# Swapping loop residues in a nanobody against a DUF4183 protein

The starting design is a 114-residue nanobody with no settled place on its target: the prediction cannot dock it with confidence. The target is a DUF4183 domain-containing protein from Burkholderiaceae, possibly just one domain of it.

Target: MALPDFIFTGEAVLSANGTSQYVAVPATGTPTQVILTNLGPAVAYVGYGTTVTVATGHPLVQNVPVVMNLNSATNIAAITTGDPAQIRITAGK

Starting nanobody: QVQLVESGGGLVQAGGSLRLSCAASGSTLSDYFTGWYRQAPGKQRELVAAINSNGRIGYADSVKGRFTLSRDNAKNTVYLQMNSLKPEDTAVYYCNVASYGEYWGQGTQVTVSS

A model of the two together, with the target as the first chain:
């Protein structure tokens, strides 16, 4: 069964480091999902909301995209173990 | 050192077609989220079509059904077939490879006259 094409509604960039960072998901188009792409170089740990820890976050390795349902969340948070990572957030439905 | 070369832009009448190409060197496109963005004067750059490393393709709602993204891995090239073009599609189209340091082409102008 083929997955339907993703309909993009917006995007954001989140610069993650050793301190929890967050960005708002663009609300335009009422997205229900995000594609998270870690551009690297460090592994990042992501979660919903404004705060995440390495222990609570989902690991996002460089160049391996993850799709998350937003479930009404308005922010994505990310942290690394210290080195930087740049995360592209592609919102859609 | 990743290099991206876009081609295929031009002036076309409404209802016409263009095929954009983005050839890459220094990187294997299939390993990355790769796509086309566009920017019209006075507007923010928007994602038009992209393919991720697992092969899933996505489109902006405004182009779905009219634009088709494809990738030729042997040529390390991604294409955007643009059909049924409208004046609102007028923009500079950029190829992007989503990796650390982000790589962009120089852009190719698409102008759709009414």
């Amino acid at each position: 069964m083929a997955l339907p094409d993703f309909i993009f509604t917006g995007e954001a960039v989140l610069s993650a480091n050793g301190t929890s960072q967050y960005v708002a998901v663009p609300a335009t188009g009422t997205p229900t999902q995000v594609i998270l792409t870690n551009l690297g170089p460090a592994v990042a740990y992501v979660g919903y909301g404004t705060t995440v820890t390495v222990a609570t976050g989902h690991p996002l390795v460089q160049n391996v995209p993850v799709v998350m349902n937003l479930n009404s969340a308005t922010n994505i948070a990310a942290i690394t173990t210290g080195d930087p990572a740049q995360i592209r957030i592609t919102a859609g439905k | 050192q990743v290099q991206l070369v876009e081609s295929g832009g031009g002036l076309v009448q409404a209802g016409g077609s263009l095929r954009l190409s983005c050839a890459a060197s220094g990187s294997t496109l299939s390993d990355y989220f790769t796509g086309w963005y566009r920017q019209a004067p006075g507007k923010q750059r928007e994602l038009v079509a992209a393919i991720n490393s697992n092969g899933r393709i996505g489109y902006a709602d405004s182009v779905k059904g009219r634009f088709t993204l494809s990738r030729d891995n042997a040529k390390n090239t991604v294409y955007l077939q643009m059909n049924s073009l409208k004046p609102e599609d007028t923009a500079v189209y950029y190829c992007n490879v989503a990796s650390y340091g982000e790589y962009w082409g120089q852009g190719t102008q698409v102008t759709v006259s009414s």

Every structure here is computed, and every effect on binding is a model's judgment of the interface, with nothing measured. Numbering runs sequentially along each chain, without an antibody scheme. Each round makes its swaps on the current lead, the best design so far.

## Round 1: F33P and A98Q

Binder F33 in CDR1 becomes proline, and A98 in CDR3 becomes glutamine. Neither has a known partner on the target. The pair comes out behind in the prediction, and the pose remains uncertain. Proline removes a backbone NH and might disturb the base of CDR1, but there are no contacts to support an explanation.

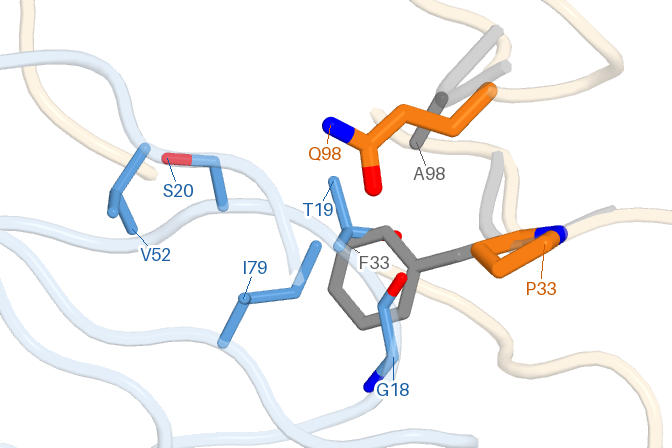
A98Q and F33P near target T19, V52 and I79, with the old binder laid onto the new pose, old side chains gray, new ones orange and target residues blue. These views use one predicted model apiece and draw its polar contacts as dashes; a bond that most other predictions lack is treated as absent in the text.

## Round 2: D31A and N96S

These swaps remove the charge from binder D31 in CDR1 and shorten N96 in CDR3, both without reliable contacts. Together they are predicted to weaken binding. The nanobody still finds no definite site, so the cause is unclear.

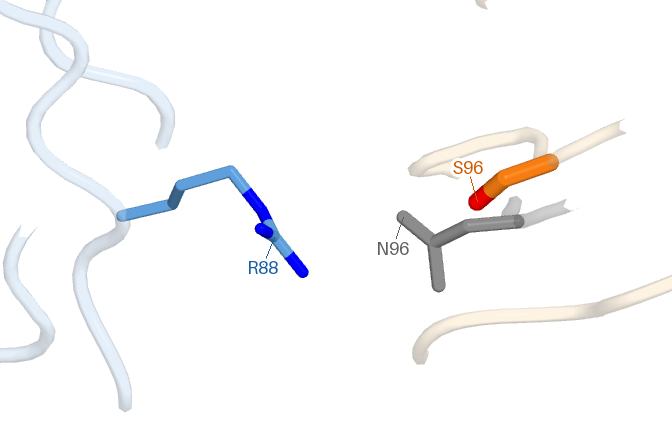
The binder's N96S swap beside target R88.

## Round 3: G58F and N96W

Large aromatics replace binder G58 in CDR2 and N96 in CDR3, whose partners are unknown. The variant falls behind in the prediction. Added hydrophobic surface brings no convincing pose, and neither swap can be blamed individually.

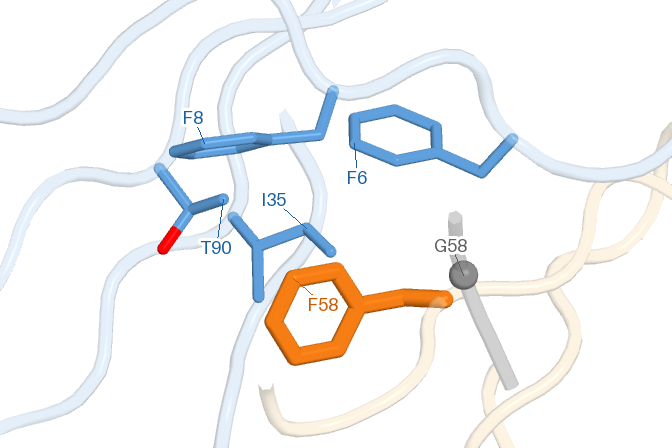
G58F with target F6, F8, I35 and T90.

## Round 4: R56M

Binder R56 in CDR2, with no established contact, becomes methionine, which is still long and flexible but uncharged. This is predicted to impair binding. The placement is too uncertain to show why.

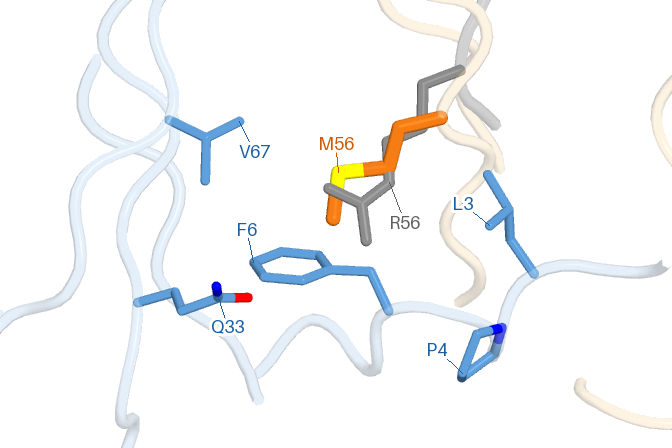
R56M among target L3, P4, F6, Q33 and V67.

## Round 5: S53K and E102T

Lysine replaces binder S53 in CDR2 and threonine replaces E102 in CDR3, making the loops more positive. Neither old residue can be placed against the target. The prediction puts this pair behind, again without a dependable interface to interpret.

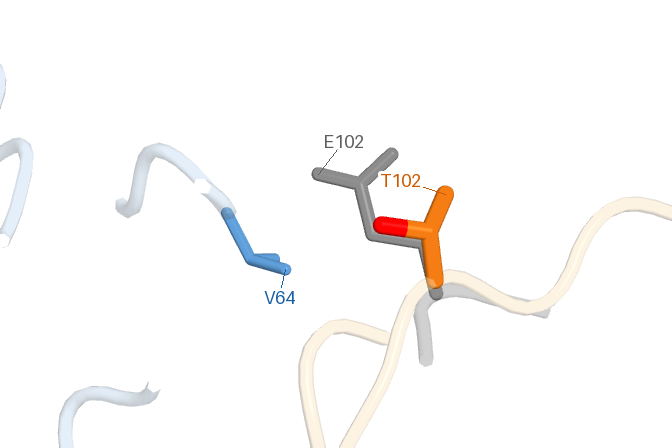
E102T near target V64, with the old binder laid onto the new pose.

## Round 6: S53M and I57R

The current lead is still the starting design, so binder S53 and I57 in CDR2 have no defined partners. They become methionine and arginine. Predicted binding weakens, and the unresolved pose offers no reason.

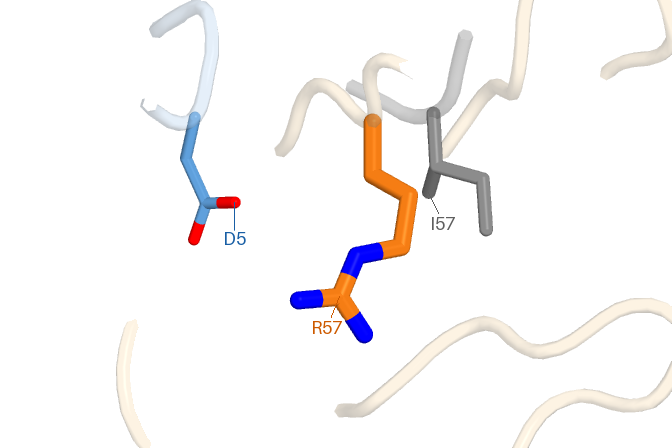
I57R beside target D5.

## Round 7: S53T and I57V

At the same unplaced binder positions, serine gains a methyl group and isoleucine loses one. This pair comes out ahead in the prediction and becomes the current lead.

A credible pose now appears. Binder T53 rests against target P65 in a loop, while the backbone of binder V57 hydrogen-bonds to that of target F6 in a strand. Short, beta-branched residues favor an extended chain and may help CDR2 lie alongside this strand, where the longer replacements tried earlier might fit poorly. The credit cannot be divided between the swaps.

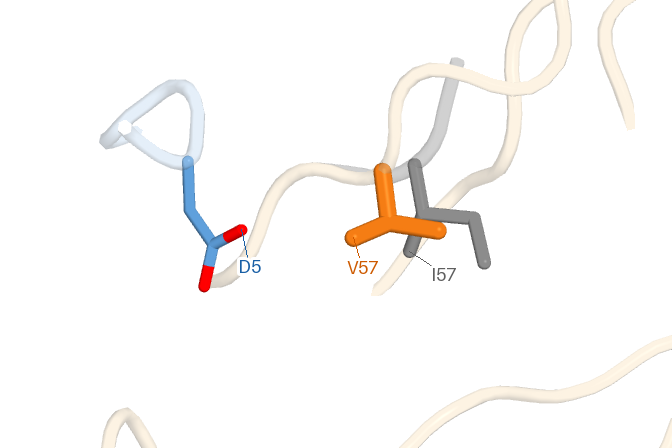
I57V beside target D5.

## Round 8: N52Y

Binder N52 in CDR2, which lies against target P65, becomes tyrosine. The swap is predicted to strengthen binding and is carried forward.

The ring keeps target P65 and also reaches F8 and I35, with a hydrogen bond to target T90. It probably covers a hydrophobic patch that asparagine is too small and polar to fill. Its neighbors adjust: binder T53 leaves target P65 to hydrogen-bond with the backbone of target N63, and binder N54 moves against that proline. Binder R56 meets target L3, while binder F33 loses target I35.

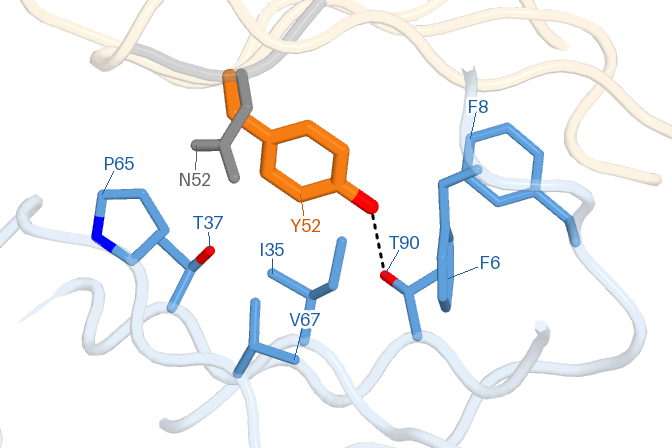
N52Y with target residues including F8, I35, P65 and T90.

## Round 9: Y100D

Binder Y100 in CDR3 makes a main-chain hydrogen bond with target L39 and leans on target G40 and P41. Replacing it with aspartate is predicted to improve binding, giving a new current lead.

Binder D100 only grazes target Q62 and N63, although the backbone of binder S99 gains a hydrogen bond to that asparagine. Meanwhile binder Y52 loses its bond to target T90, and binder A98 eases off target L39. These contacts do not readily explain the gain. Aspartate may suit a different, more exposed turn of CDR3.

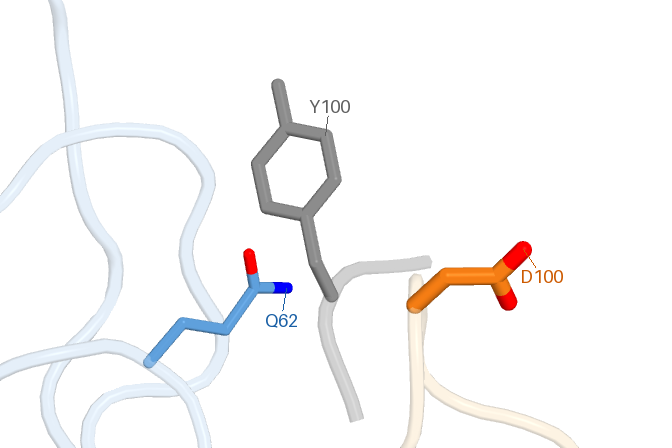
Y100D near target Q62, with the old binder laid onto the new pose.

## Round 10: Y32H and G101L

Histidine replaces binder Y32 in CDR1, which brushes target N63, and leucine replaces binder G101 in CDR3, which brushes target Q62. The variant lands far behind in the prediction.

Binder H32 keeps the faint contact, L101 finds no lasting partner, and E102 gains packing against target L39. CDR3 may need glycine's backbone freedom, though the histidine could share the blame.

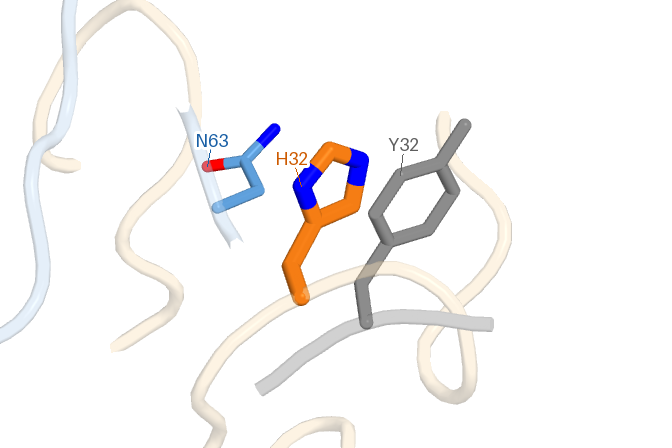
Y32H beside target N63.

## Round 11: G101Y

Binder G101, just within reach of target Q62, now changes alone, to tyrosine. This is predicted to weaken binding, so glycine stays. Like leucine, the ring makes no consistent contact. Both results fit a position where bulk buys nothing and may restrict the turn.

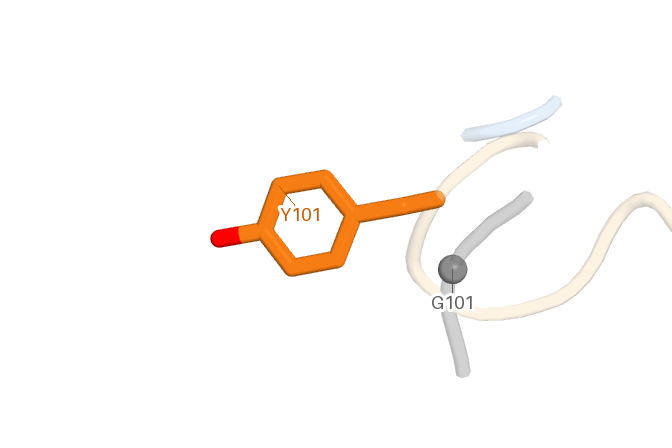
G101Y, with no target residue close enough to be drawn.

## Round 12: R56V and A98L

Binder R56 lies against target L3 and F6 and hydrogen-bonds to the backbone of target P4; it becomes valine. Binder A98, which scarcely reaches target L39 and N63, becomes leucine. The pair comes out ahead in the prediction, and both swaps are kept.

Binder V56 only skims target F6, I35 and V67. Binder L98, however, settles against target L39 and R88, and binder E102 also gains contact with L39. Leucine plausibly fills space that alanine leaves open, but valine might also help by keeping CDR2 extended, and this round cannot separate the two.

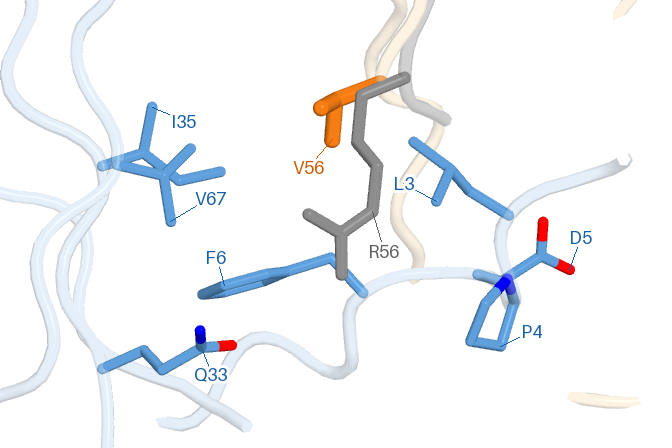
R56V with target residues including L3, P4, F6, I35 and V67.

## Round 13: Y59F and L98F

Binder Y59 in CDR2 rests on target D5 and pairs its backbone with target F6 and F8. Binder L98 sits against target L39 and R88. Both become phenylalanine, which is predicted to impair binding severely.

Binder F59 retains the tyrosine's contacts. Binder F98 keeps target L39 but trades R88 for N38, Q62 and N63, while binder E102 loses its packing on target L39. The rearrangement suggests that the ring fits poorly at position 98, although a cost from the missing hydroxyl at 59 cannot be excluded.

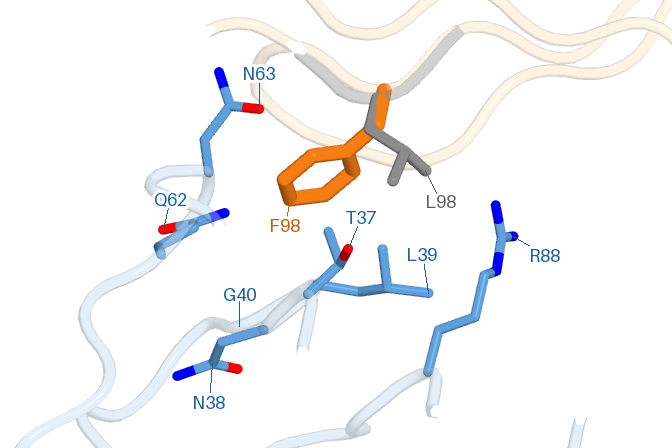
L98F with target residues including N38, L39, Q62, N63 and R88.

## Round 14: Y52N

Binder Y52, spanning target F8, I35 and P65, reverts to asparagine. Predicted binding weakens sharply, and the nanobody can no longer be placed reliably. This single swap marks tyrosine as a likely anchor. Its hydrogen bond to target T90 is already absent from the current lead, so the ring's packing is probably what matters.

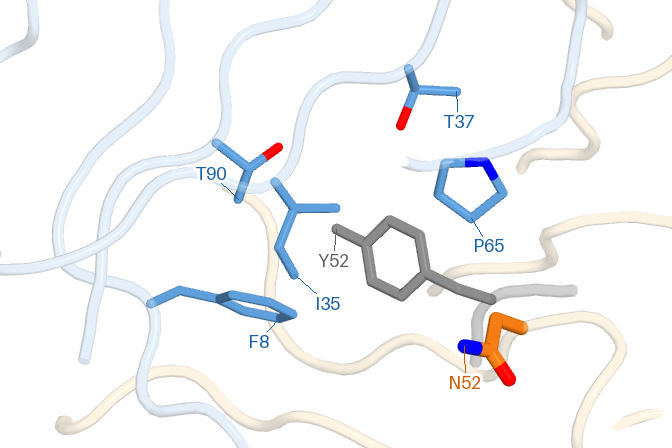
Y52N near target F8, I35 and P65, with the variant laid onto the earlier design's pose.

## Round 15: E102D

Binder E102 touches target L39 and forms a salt bridge with target R88. Shortening it to aspartate leaves the prediction essentially level, and the current lead keeps glutamate. The salt bridge survives while the packing disappears, suggesting that charge matters more here than length.

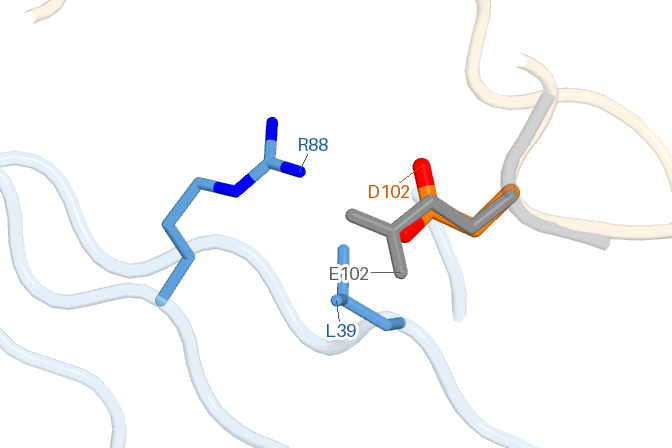
E102D with target L39 and R88.

## Round 16: V56Y and L98A

Binder V56, lightly touching target F6, I35 and V67, grows to tyrosine. Binder L98, against target L39 and R88, returns to alanine. The combination comes out far behind in the prediction.

Binder Y56 reaches target L3 and V67, while binder A98 makes only glancing contact with target L39 and N63. Losing leucine's packing is a likely cost, consistent with round 12, but bulk at position 56 may also hurt.

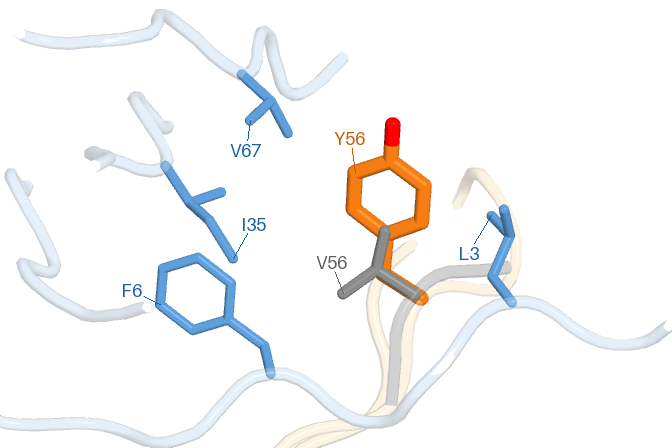
V56Y among target L3, F6, I35 and V67.

## Round 17: D100L

Binder D100, which only grazes target Q62, becomes leucine, similar in shape but nonpolar. The swap is predicted to weaken binding greatly, and the pose becomes uncertain.

So faint a contact cannot explain this. Since aspartate outperforms both tyrosine and leucine, a small, charged residue may be supporting the shape of CDR3.

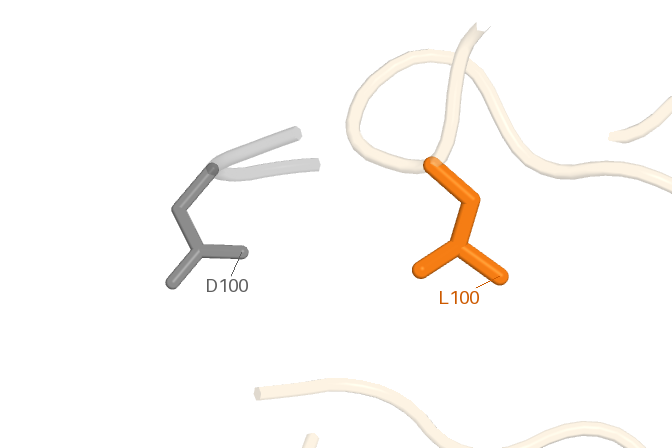
D100L with the variant laid onto the earlier design's pose and no target residue near enough to be drawn.

## The final design: N52Y, S53T, R56V, I57V, A98L and Y100D

The best design overall is the one from round 12. It comes out far ahead of the start in the prediction, with a confidently modelled interface.

Final nanobody: QVQLVESGGGLVQAGGSLRLSCAASGSTLSDYFTGWYRQAPGKQRELVAAIYTNGVVGYADSVKGRFTLSRDNAKNTVYLQMNSLKPEDTAVYYCNVLSDGEYWGQGTQVTVSS

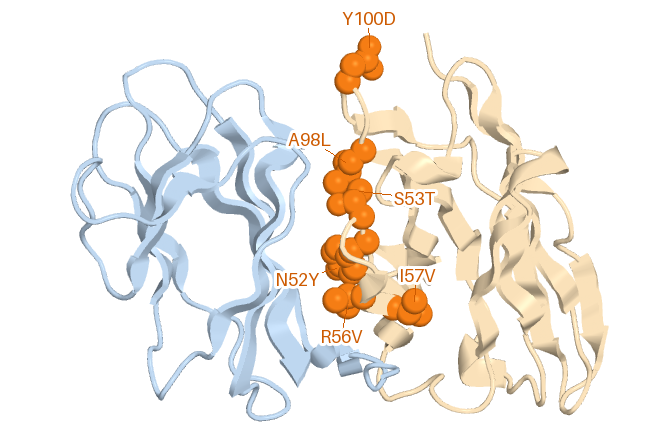
The whole final complex, with the target pale blue, the binder pale orange and side chains that differ from the start as orange spheres.

## What this target wants

The predictions favor a binder whose CDR2 runs alongside the target's N-terminal strand, with binder V57 and Y59 hydrogen-bonding through their backbones to the stretch from target F6 to F8. The framework helps: binder L47 and A50 at the approach to CDR2 cover target F8, binder D61 and K64 meet target I7, and binder Y37 hydrogen-bonds to target E11 and R88.

The clearest side-chain preference is for tyrosine at binder position 52, covering target F8, I35 and P65. Beside it, the small polar binder residues T53 and N54 engage the target loop at N63 and P65. Compact valines appear to suit binder positions 56 and 57, though each arrives with another swap.

In CDR3, the predictions favor surrounding target R88 with a hydrogen bond from binder N96, a medium-sized aliphatic residue at 98 and either acidic residue at 102. They also favor aspartate at 100 and glycine at 101, probably for a loop shape that presents the backbone of binder S99 to target N63.

The changes to avoid are losing the ring at binder position 52 and placing bulky hydrophobic residues at 100 or 101. On the less certain evidence of paired swaps, the predictions also disfavor long side chains at 53, tyrosine at 56, and alanine or phenylalanine in place of leucine at 98.